# Swapping side chains in a nanobody against trigger factor

The target is trigger factor from a bioreactor metagenome.

Target sequence: MVVEAVADAEKMEAADEDVETELKAMADQYKMEVDKLKEALRPENYAMVAQDIKMRKAVDFMFENAIVE

Starting nanobody, numbered sequentially along the chain: QVQLQESGGGLVQAGDSLRLSCAASGRSFSSYTMGWFRQAPGKEREFVAASRFFTVYADSVKGRFTISRNNAKNTVYLQMNSLKPEDTAVYYCVAMEPPYGGYSPPRGYTDYWGQGTQVTVSS

The predicted pose of the binder on its target:
């Protein structure tokens, strides 16, 4: 996938802080405390959230570079 | 646009089970967080369950309710077991745009809500 290839080539990653921010936003959307939300979070789910963030960073990069170039 | 239509509500007795369905039309909802909220008479709408990368339940329904989805059919389900009178409410299906961790400028979230289906649990 082009988006994934861009993420890999640019060494884009999701930091733990990025995932934490996303989880807090999800908890707010569900009107629950983030600690309660995290009780459902397992390592494979964390990886999926992190992968989604990584892909979003790549999309932003592609968009920004198309505008600049 | 996504349109959501709930079905499967009704009148049941305490201890019974019901399965709610939520059919989406228009766009595929595979990228949305799908969830269920409910509103009892005179109360605020409350979270019941949601799922995308992982599934989250309100404490009041954990172990009794199960959310699932069939992306090929654009359908979300809520299996409700061991129903209690306290579960009496209008149940709304919702498609929620996933929040971002701040990597793109937000355009604002668009939530799509169904019309609701009544669930009444008698003692």

All structures and binding effects described here are computed predictions, not measurements.

## Y100W

Q: The binder's Y100, in CDR3, only grazes target E22 and R56. Is Y100W good or bad for binding?

A: Neither, by prediction. Tryptophan brushes the same two residues, so its larger ring seems to find nothing extra to hold, and binder S104 loses a hydrogen bond to target D60. The starting sequence remains the working design.

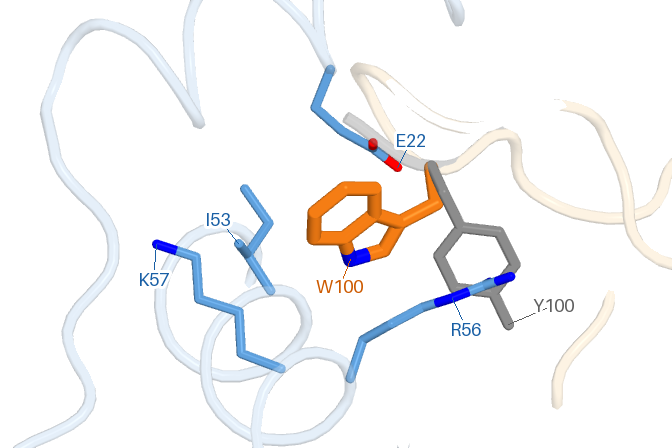
Y100W beside target E22 and R56, with the old side chain gray, the new one orange and target residues blue. These views use one predicted model apiece and draw its polar contacts as dashes; the text follows the consensus of the predictions, so the two can differ.

## P99V and Y103M

Q: In CDR3, P99 rests on target A25 and M26, while Y103 hydrogen-bonds to target D18 and lies against I53 and K57. What happens with P99V and Y103M?

A: Predicted binding is roughly unchanged. Valine keeps only the A25 contact, and methionine finds no stable partner. The contacts don't explain why these losses cost so little. Neither swap is kept.

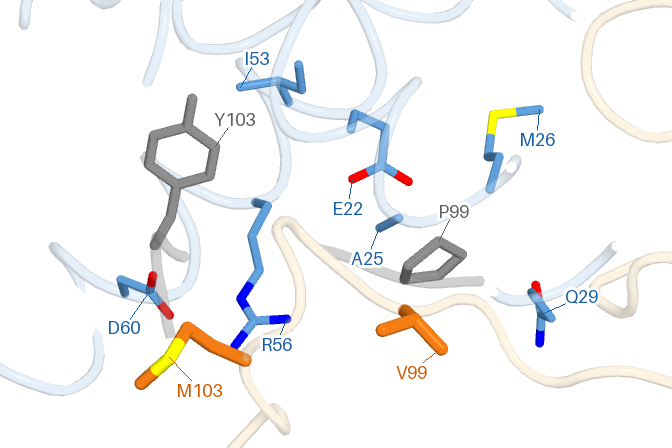
P99V and Y103M with target A25, M26 and I53.

## D59I

Q: D59 in CDR2 forms a salt bridge with target K36. D59I would impair recognition: true?

A: True, recognition is predicted to suffer, and the variant cannot be placed reliably on the target. Isoleucine has no charge to pair with lysine, so the missing bridge is a likely cause. D59 stays.

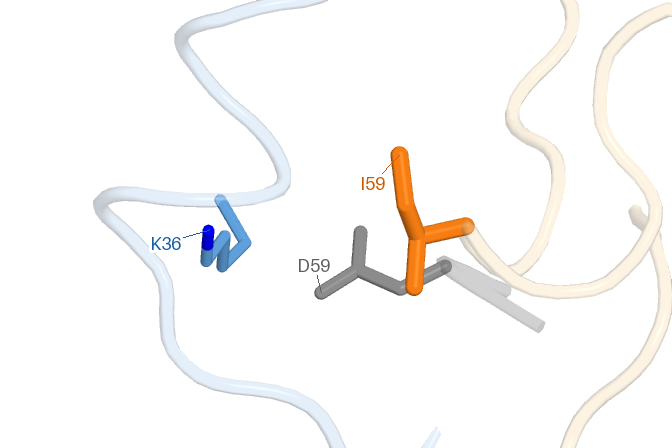
D59I next to target K36.

## G101A and G102A

Q: In CDR3, G101 makes a backbone hydrogen bond to target E22, and G102 has no lasting contact. What would you anticipate from G101A with G102A?

A: A predicted improvement, and this becomes the working design. A101 keeps the bond, and A102 settles against target D18 and T21. Elsewhere, binder Y100 gains a hydrogen bond to target D52, while binder F37 and P99 reach target Y30 and Q29, respectively. Alanine adds a methyl group and restricts the backbone, which may steady the loop, though neither swap can be credited alone.

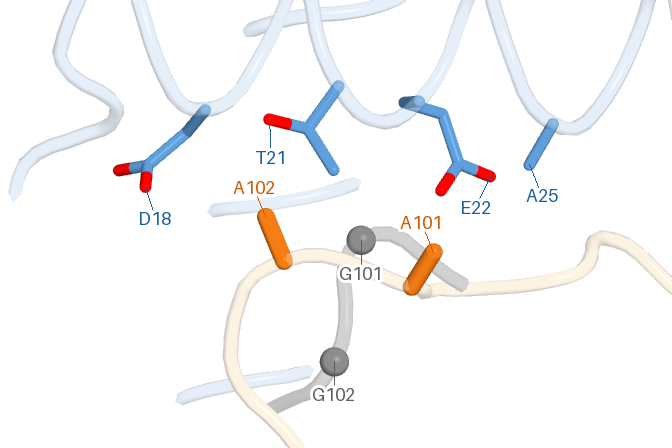
G101A and G102A with target D18, T21 and E22.

## R52Q and Y100D

Q: The binder's R52, in CDR2, forms a salt bridge with target D52. Binder Y100 now hydrogen-bonds to target D52 and E22 and leans on R56. Are R52Q and Y100D good or bad together?

A: Very bad in the prediction, with no trustworthy bound arrangement. The pair removes a positive partner for target D52 and puts a negative charge nearby, plausibly turning attraction into repulsion. Both are dropped.

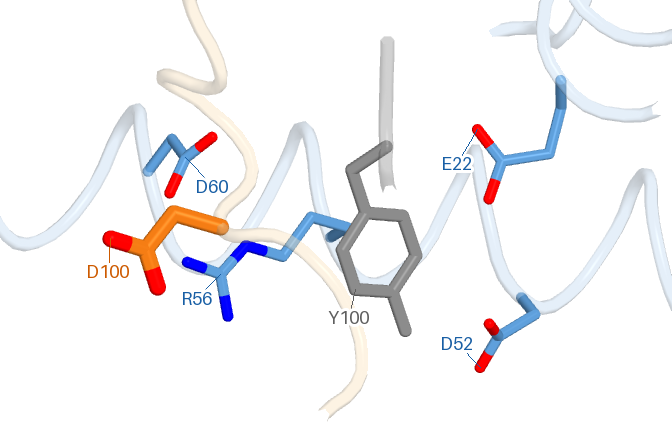
Y100D laid onto the earlier design's pose, near target E22, D52 and R56.

## S104R

Q: S104 in CDR3 now just skims target R56 and D60. What happens if we go with S104R?

A: Nothing much happens to predicted binding. R104 sits close to the likewise positive target R56, while binder R107 no longer does, so one unfavorable pairing may simply replace another. The working design is unchanged.

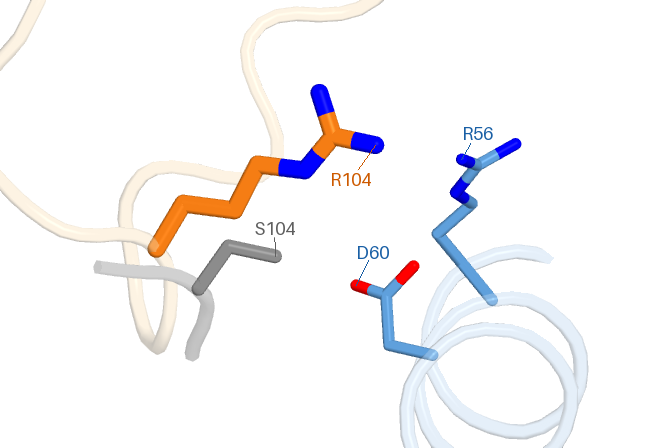
S104R with target R56 and D60.

## A50F and T55P

Q: In CDR2, A50 sits against target Y30, and T55 lightly touches target A40. A50F with T55P would impair recognition: true?

A: True, and the predicted loss is large, leaving no dependable pose. Phenylalanine may crowd Y30, or proline may distort the loop's backbone. The two effects can't be separated, and neither swap is kept.

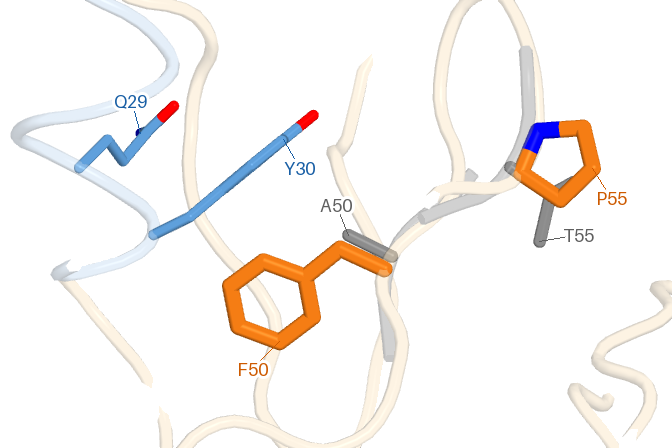
A50F and T55P with target Q29 and Y30.

## F54R and Y103E

Q: F54 in CDR2 nestles among target M26, L37, A40, L41 and N45. Binder Y103 lies along target I53, R56 and K57. What would you expect from F54R with Y103E?

A: A steep predicted decline, with the binder's placement uncertain. Pushing a charged arginine into a mostly hydrophobic patch is probably costly, although the glutamate may contribute too. Both are discarded.

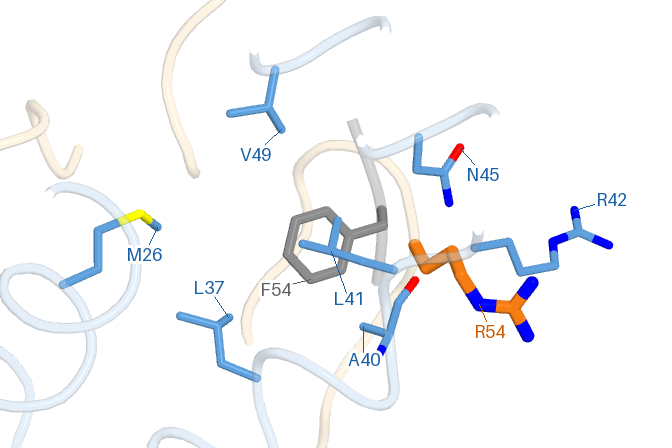
F54R among target M26, L37, A40 and L41.

## T33L and Y103V

Q: T33 in CDR1 touches target Y30, and binder Y103 still lies along target I53, R56 and K57. Good or bad: T33L plus Y103V?

A: Very bad for modelled binding, and no convincing complex emerges. Leucine could be too bulky beside Y30, or the short, branched valine could suit CDR3 poorly. The working design takes neither.

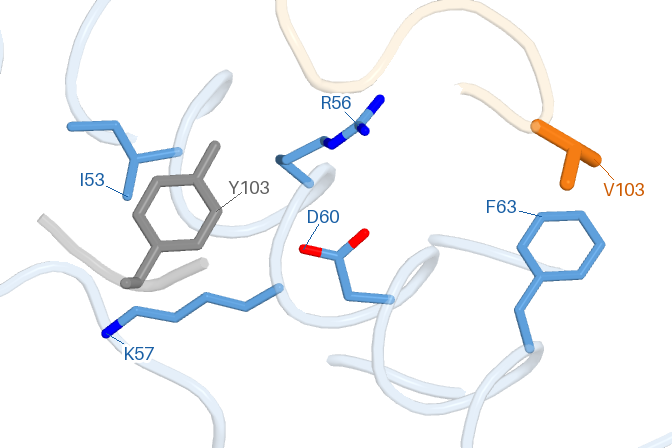
Y103V laid onto the earlier design's pose, near target I53, R56 and K57.

## F53W and Y100R

Q: F53 in CDR2 contacts target M48, V49 and D52, with a backbone hydrogen bond to N45. Binder Y100 bonds to target E22 and D52. What happens with F53W and Y100R?

A: Computed binding stays about level. Tryptophan keeps the old contacts and adds target E22 and M26. However, R100 gives up the tyrosine's bonds and sits near positive target R56, and binder A101 loses its bond to E22. Gains and losses may cancel, and the pair is left behind.

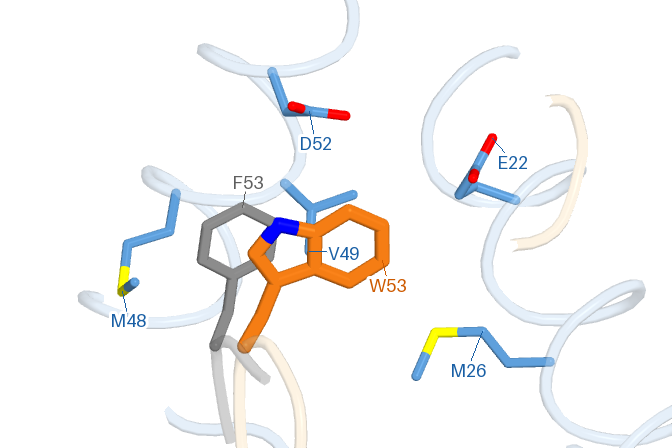
F53W with target E22, M26, M48, V49 and D52.

## Y103L

Q: Binder Y103 covers target I53, R56 and K57. Y103L alone would impair recognition: true?

A: Not true; recognition is predicted to improve, and L103 joins the working design. Leucine stays against R56 and K57 but no longer reaches I53. It may fit the hydrocarbon stems of those charged side chains more comfortably, though the contacts alone don't explain the gain.

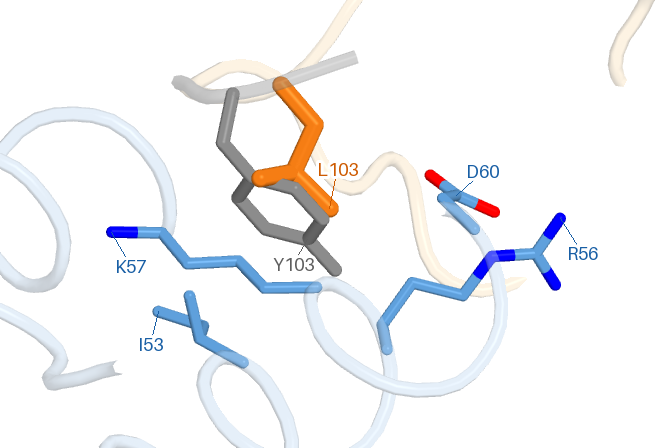
Y103L with target I53, R56 and K57.

## F54D and A102Y

Q: Binder F54 occupies the patch around target M26, L37 and L41, and binder A102 touches target D18 and T21. What would you anticipate from F54D with A102Y?

A: A large drop in predicted binding, with no reliable pose to inspect. Aspartate would have to shed water to enter a greasy site, and tyrosine may not fit where alanine does. Either could be responsible, and both are dropped.

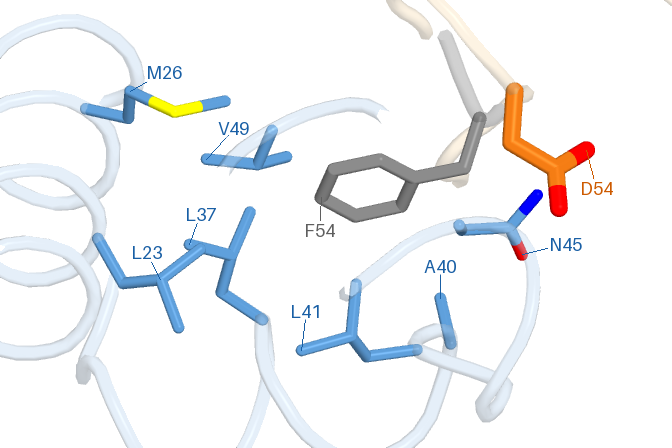
F54D laid onto the earlier design's pose, among target M26, L37 and L41.

## T55W and A101R

Q: Binder T55 grazes target A40, and binder A101 hydrogen-bonds through its backbone to target E22. Are T55W and A101R good or bad?

A: Very bad, the prediction says. W55 still only grazes A40, while R101 loses the bond and lands near target R56. Binder Y100 also lets go of target D52, and binder A102 of target D18. Arginine's bulk or charge may unseat CDR3, but this variant doesn't isolate it. Neither swap stays.

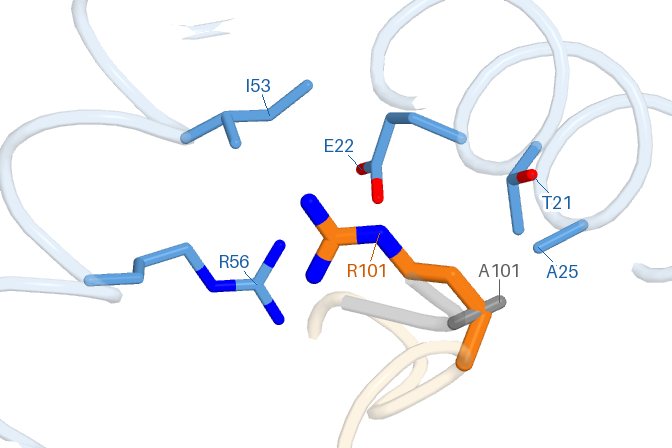
A101R with target T21, E22 and R56.

## A101L

Q: Starting again from binder A101 and its bond to target E22, what happens with A101L alone?

A: Predicted binding gets far weaker. The bond disappears, and leucine makes only glancing contact with target E22 and R56. Binder A102 comes away from target D18 and T21, and binder L103 from target R56. Since leucine is uncharged, size alone seems enough to displace the loop. A101 stays.

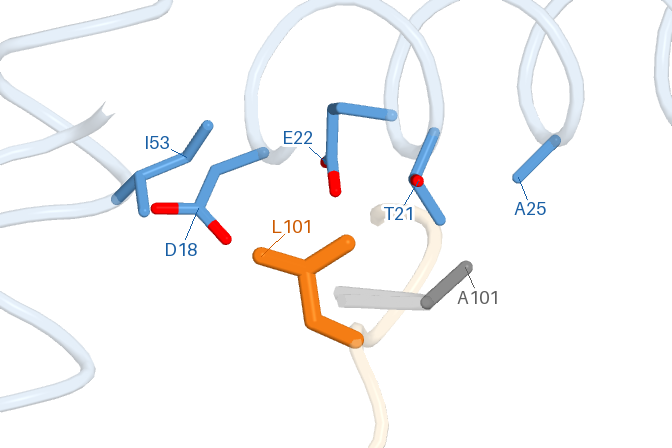
A101L with target D18, T21 and E22.

## F54G

Q: The ring of binder F54 meets target M26, L37, A40, L41 and N45. F54G would impair recognition: true?

A: True, modelled recognition is impaired. Glycine retains just a faint touch on N45. Binder V56 picks up target A40, but that apparently cannot replace the hydrophobic surface the ring buries. F54 stays.

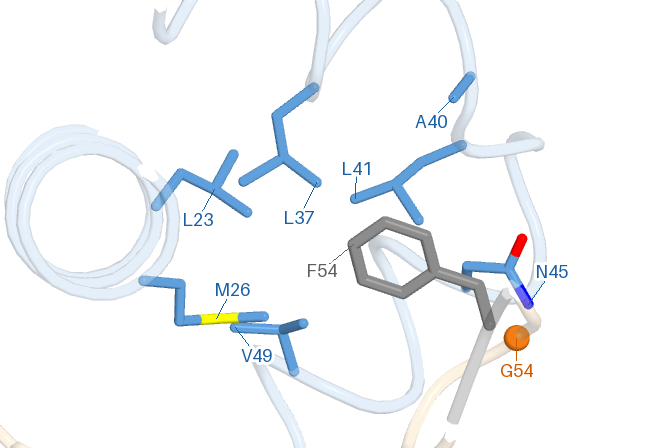
F54G among target M26, L37, L41 and N45.

## F53L and S104R

Q: Binder F53 lies on target M48, V49 and D52 and bonds through its backbone to N45. Binder S104 currently has no consistent contact. What would you expect from F53L with S104R?

A: A predicted improvement, so both enter the working design. L53 keeps the three packing partners without the hydrogen bond, and R104 again sits near positive target R56. These contacts don't account for the gain. S104R alone is neutral in an earlier design, which hints at the leucine, but F53L is never tested separately.

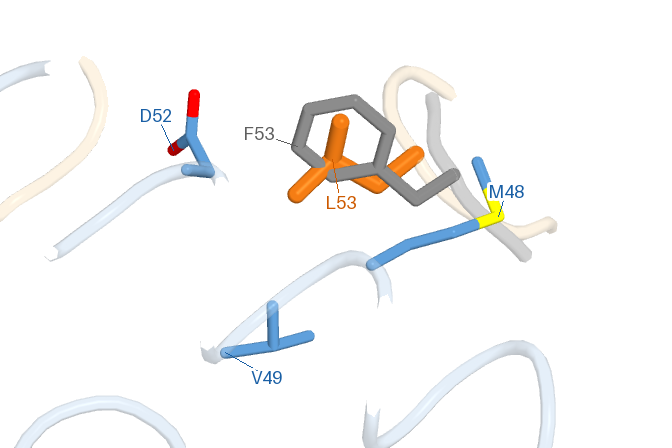
F53L with target M48, V49 and D52.

## F54Y and L103Y

Q: Binder F54 fills its usual patch, now including target V49, and binder L103 rests on target R56 and K57. Good or bad: F54Y plus L103Y?

A: Bad for predicted binding. Y54 trades target L37 and A40 for M48, and Y103 adds hydrogen bonds to target D60 and the backbone of K57. Meanwhile, a salt bridge between binder K62 and target E39 disappears. The hydroxyl on Y54 may shift the ring, and L103Y undoes an earlier gain, so either could matter. Both are rejected.

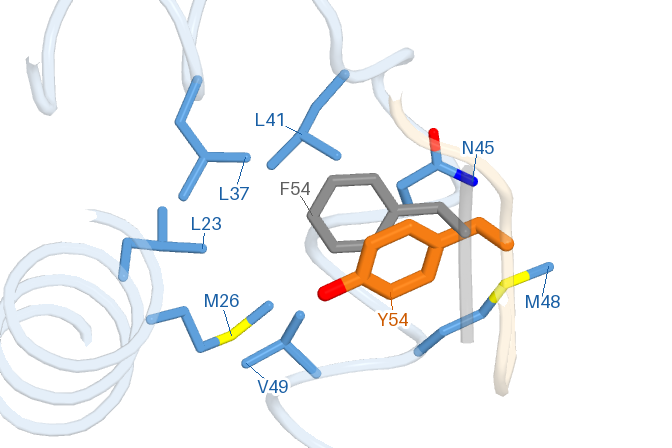
F54Y among target M26, L37, L41 and M48.

## T110D

Q: T110 in CDR3 makes no regular contact with the target. What happens if we go with T110D?

A: Essentially nothing, by prediction. Aspartate finds no partner either, probably because it is too far from the target for its charge to count. T110 stays.

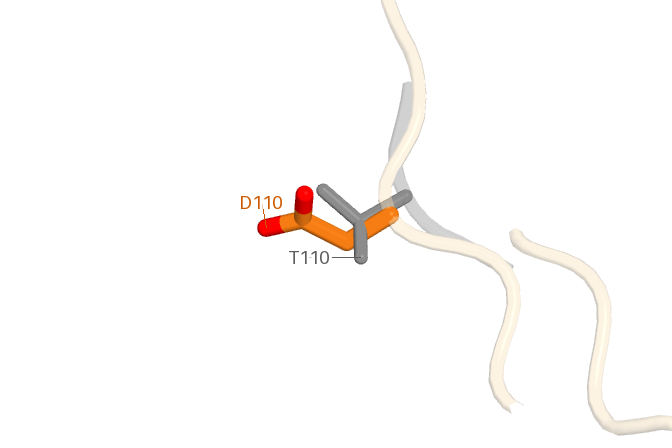
T110D, with no target residue close enough to be drawn.

## What this target wants from a binder

The best design carries F53L, G101A, G102A, Y103L and S104R. It is predicted to bind far better than the start, with moderate confidence in the modelled interface.

Final sequence: QVQLQESGGGLVQAGDSLRLSCAASGRSFSSYTMGWFRQAPGKEREFVAASRLFTVYADSVKGRFTISRNNAKNTVYLQMNSLKPEDTAVYYCVAMEPPYAALRPPRGYTDYWGQGTQVTVSS

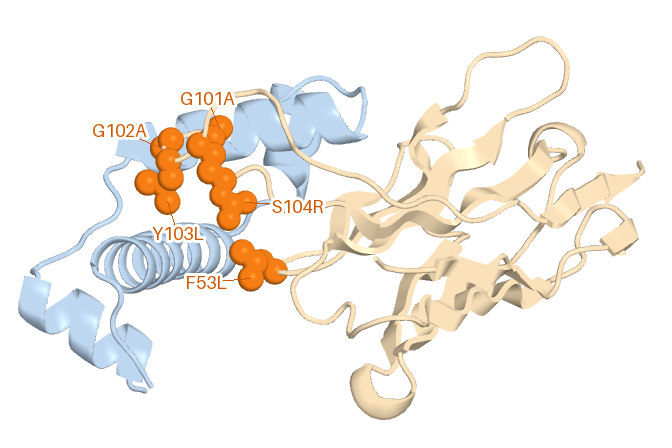
The whole final complex, with the target pale blue, the binder pale orange and side chains that differ from the start as orange spheres.

The predictions favor a hydrophobic anchor in CDR2. Binder F54 fills the patch around target M26, L37 and L41, and every variant replacing it fares worse, although only glycine is tested alone. Next door, position 53 suits a hydrophobic side chain, with leucine in the best design. Target Y30 is surrounded by binder T33, F37, F47, A50, V56 and M96, and paired swaps suggest keeping positions 33 and 50 small.

They also favor preserving the salt bridges from binder R52, D59 and K62 to target D52, K36 and E39, respectively. The evidence is most direct for D59.

In CDR3, the preferred pattern is alanine at 101 and 102, close against target D18, T21 and E22, followed by leucine at 103 on target R56 and K57. Binder positions 104 and 110 look tolerant, and 100 accepts tryptophan in the starting design. The changes to avoid are bulk at 101, loss of the acid at 59, and removal of the ring at 54, probably along with any charge there.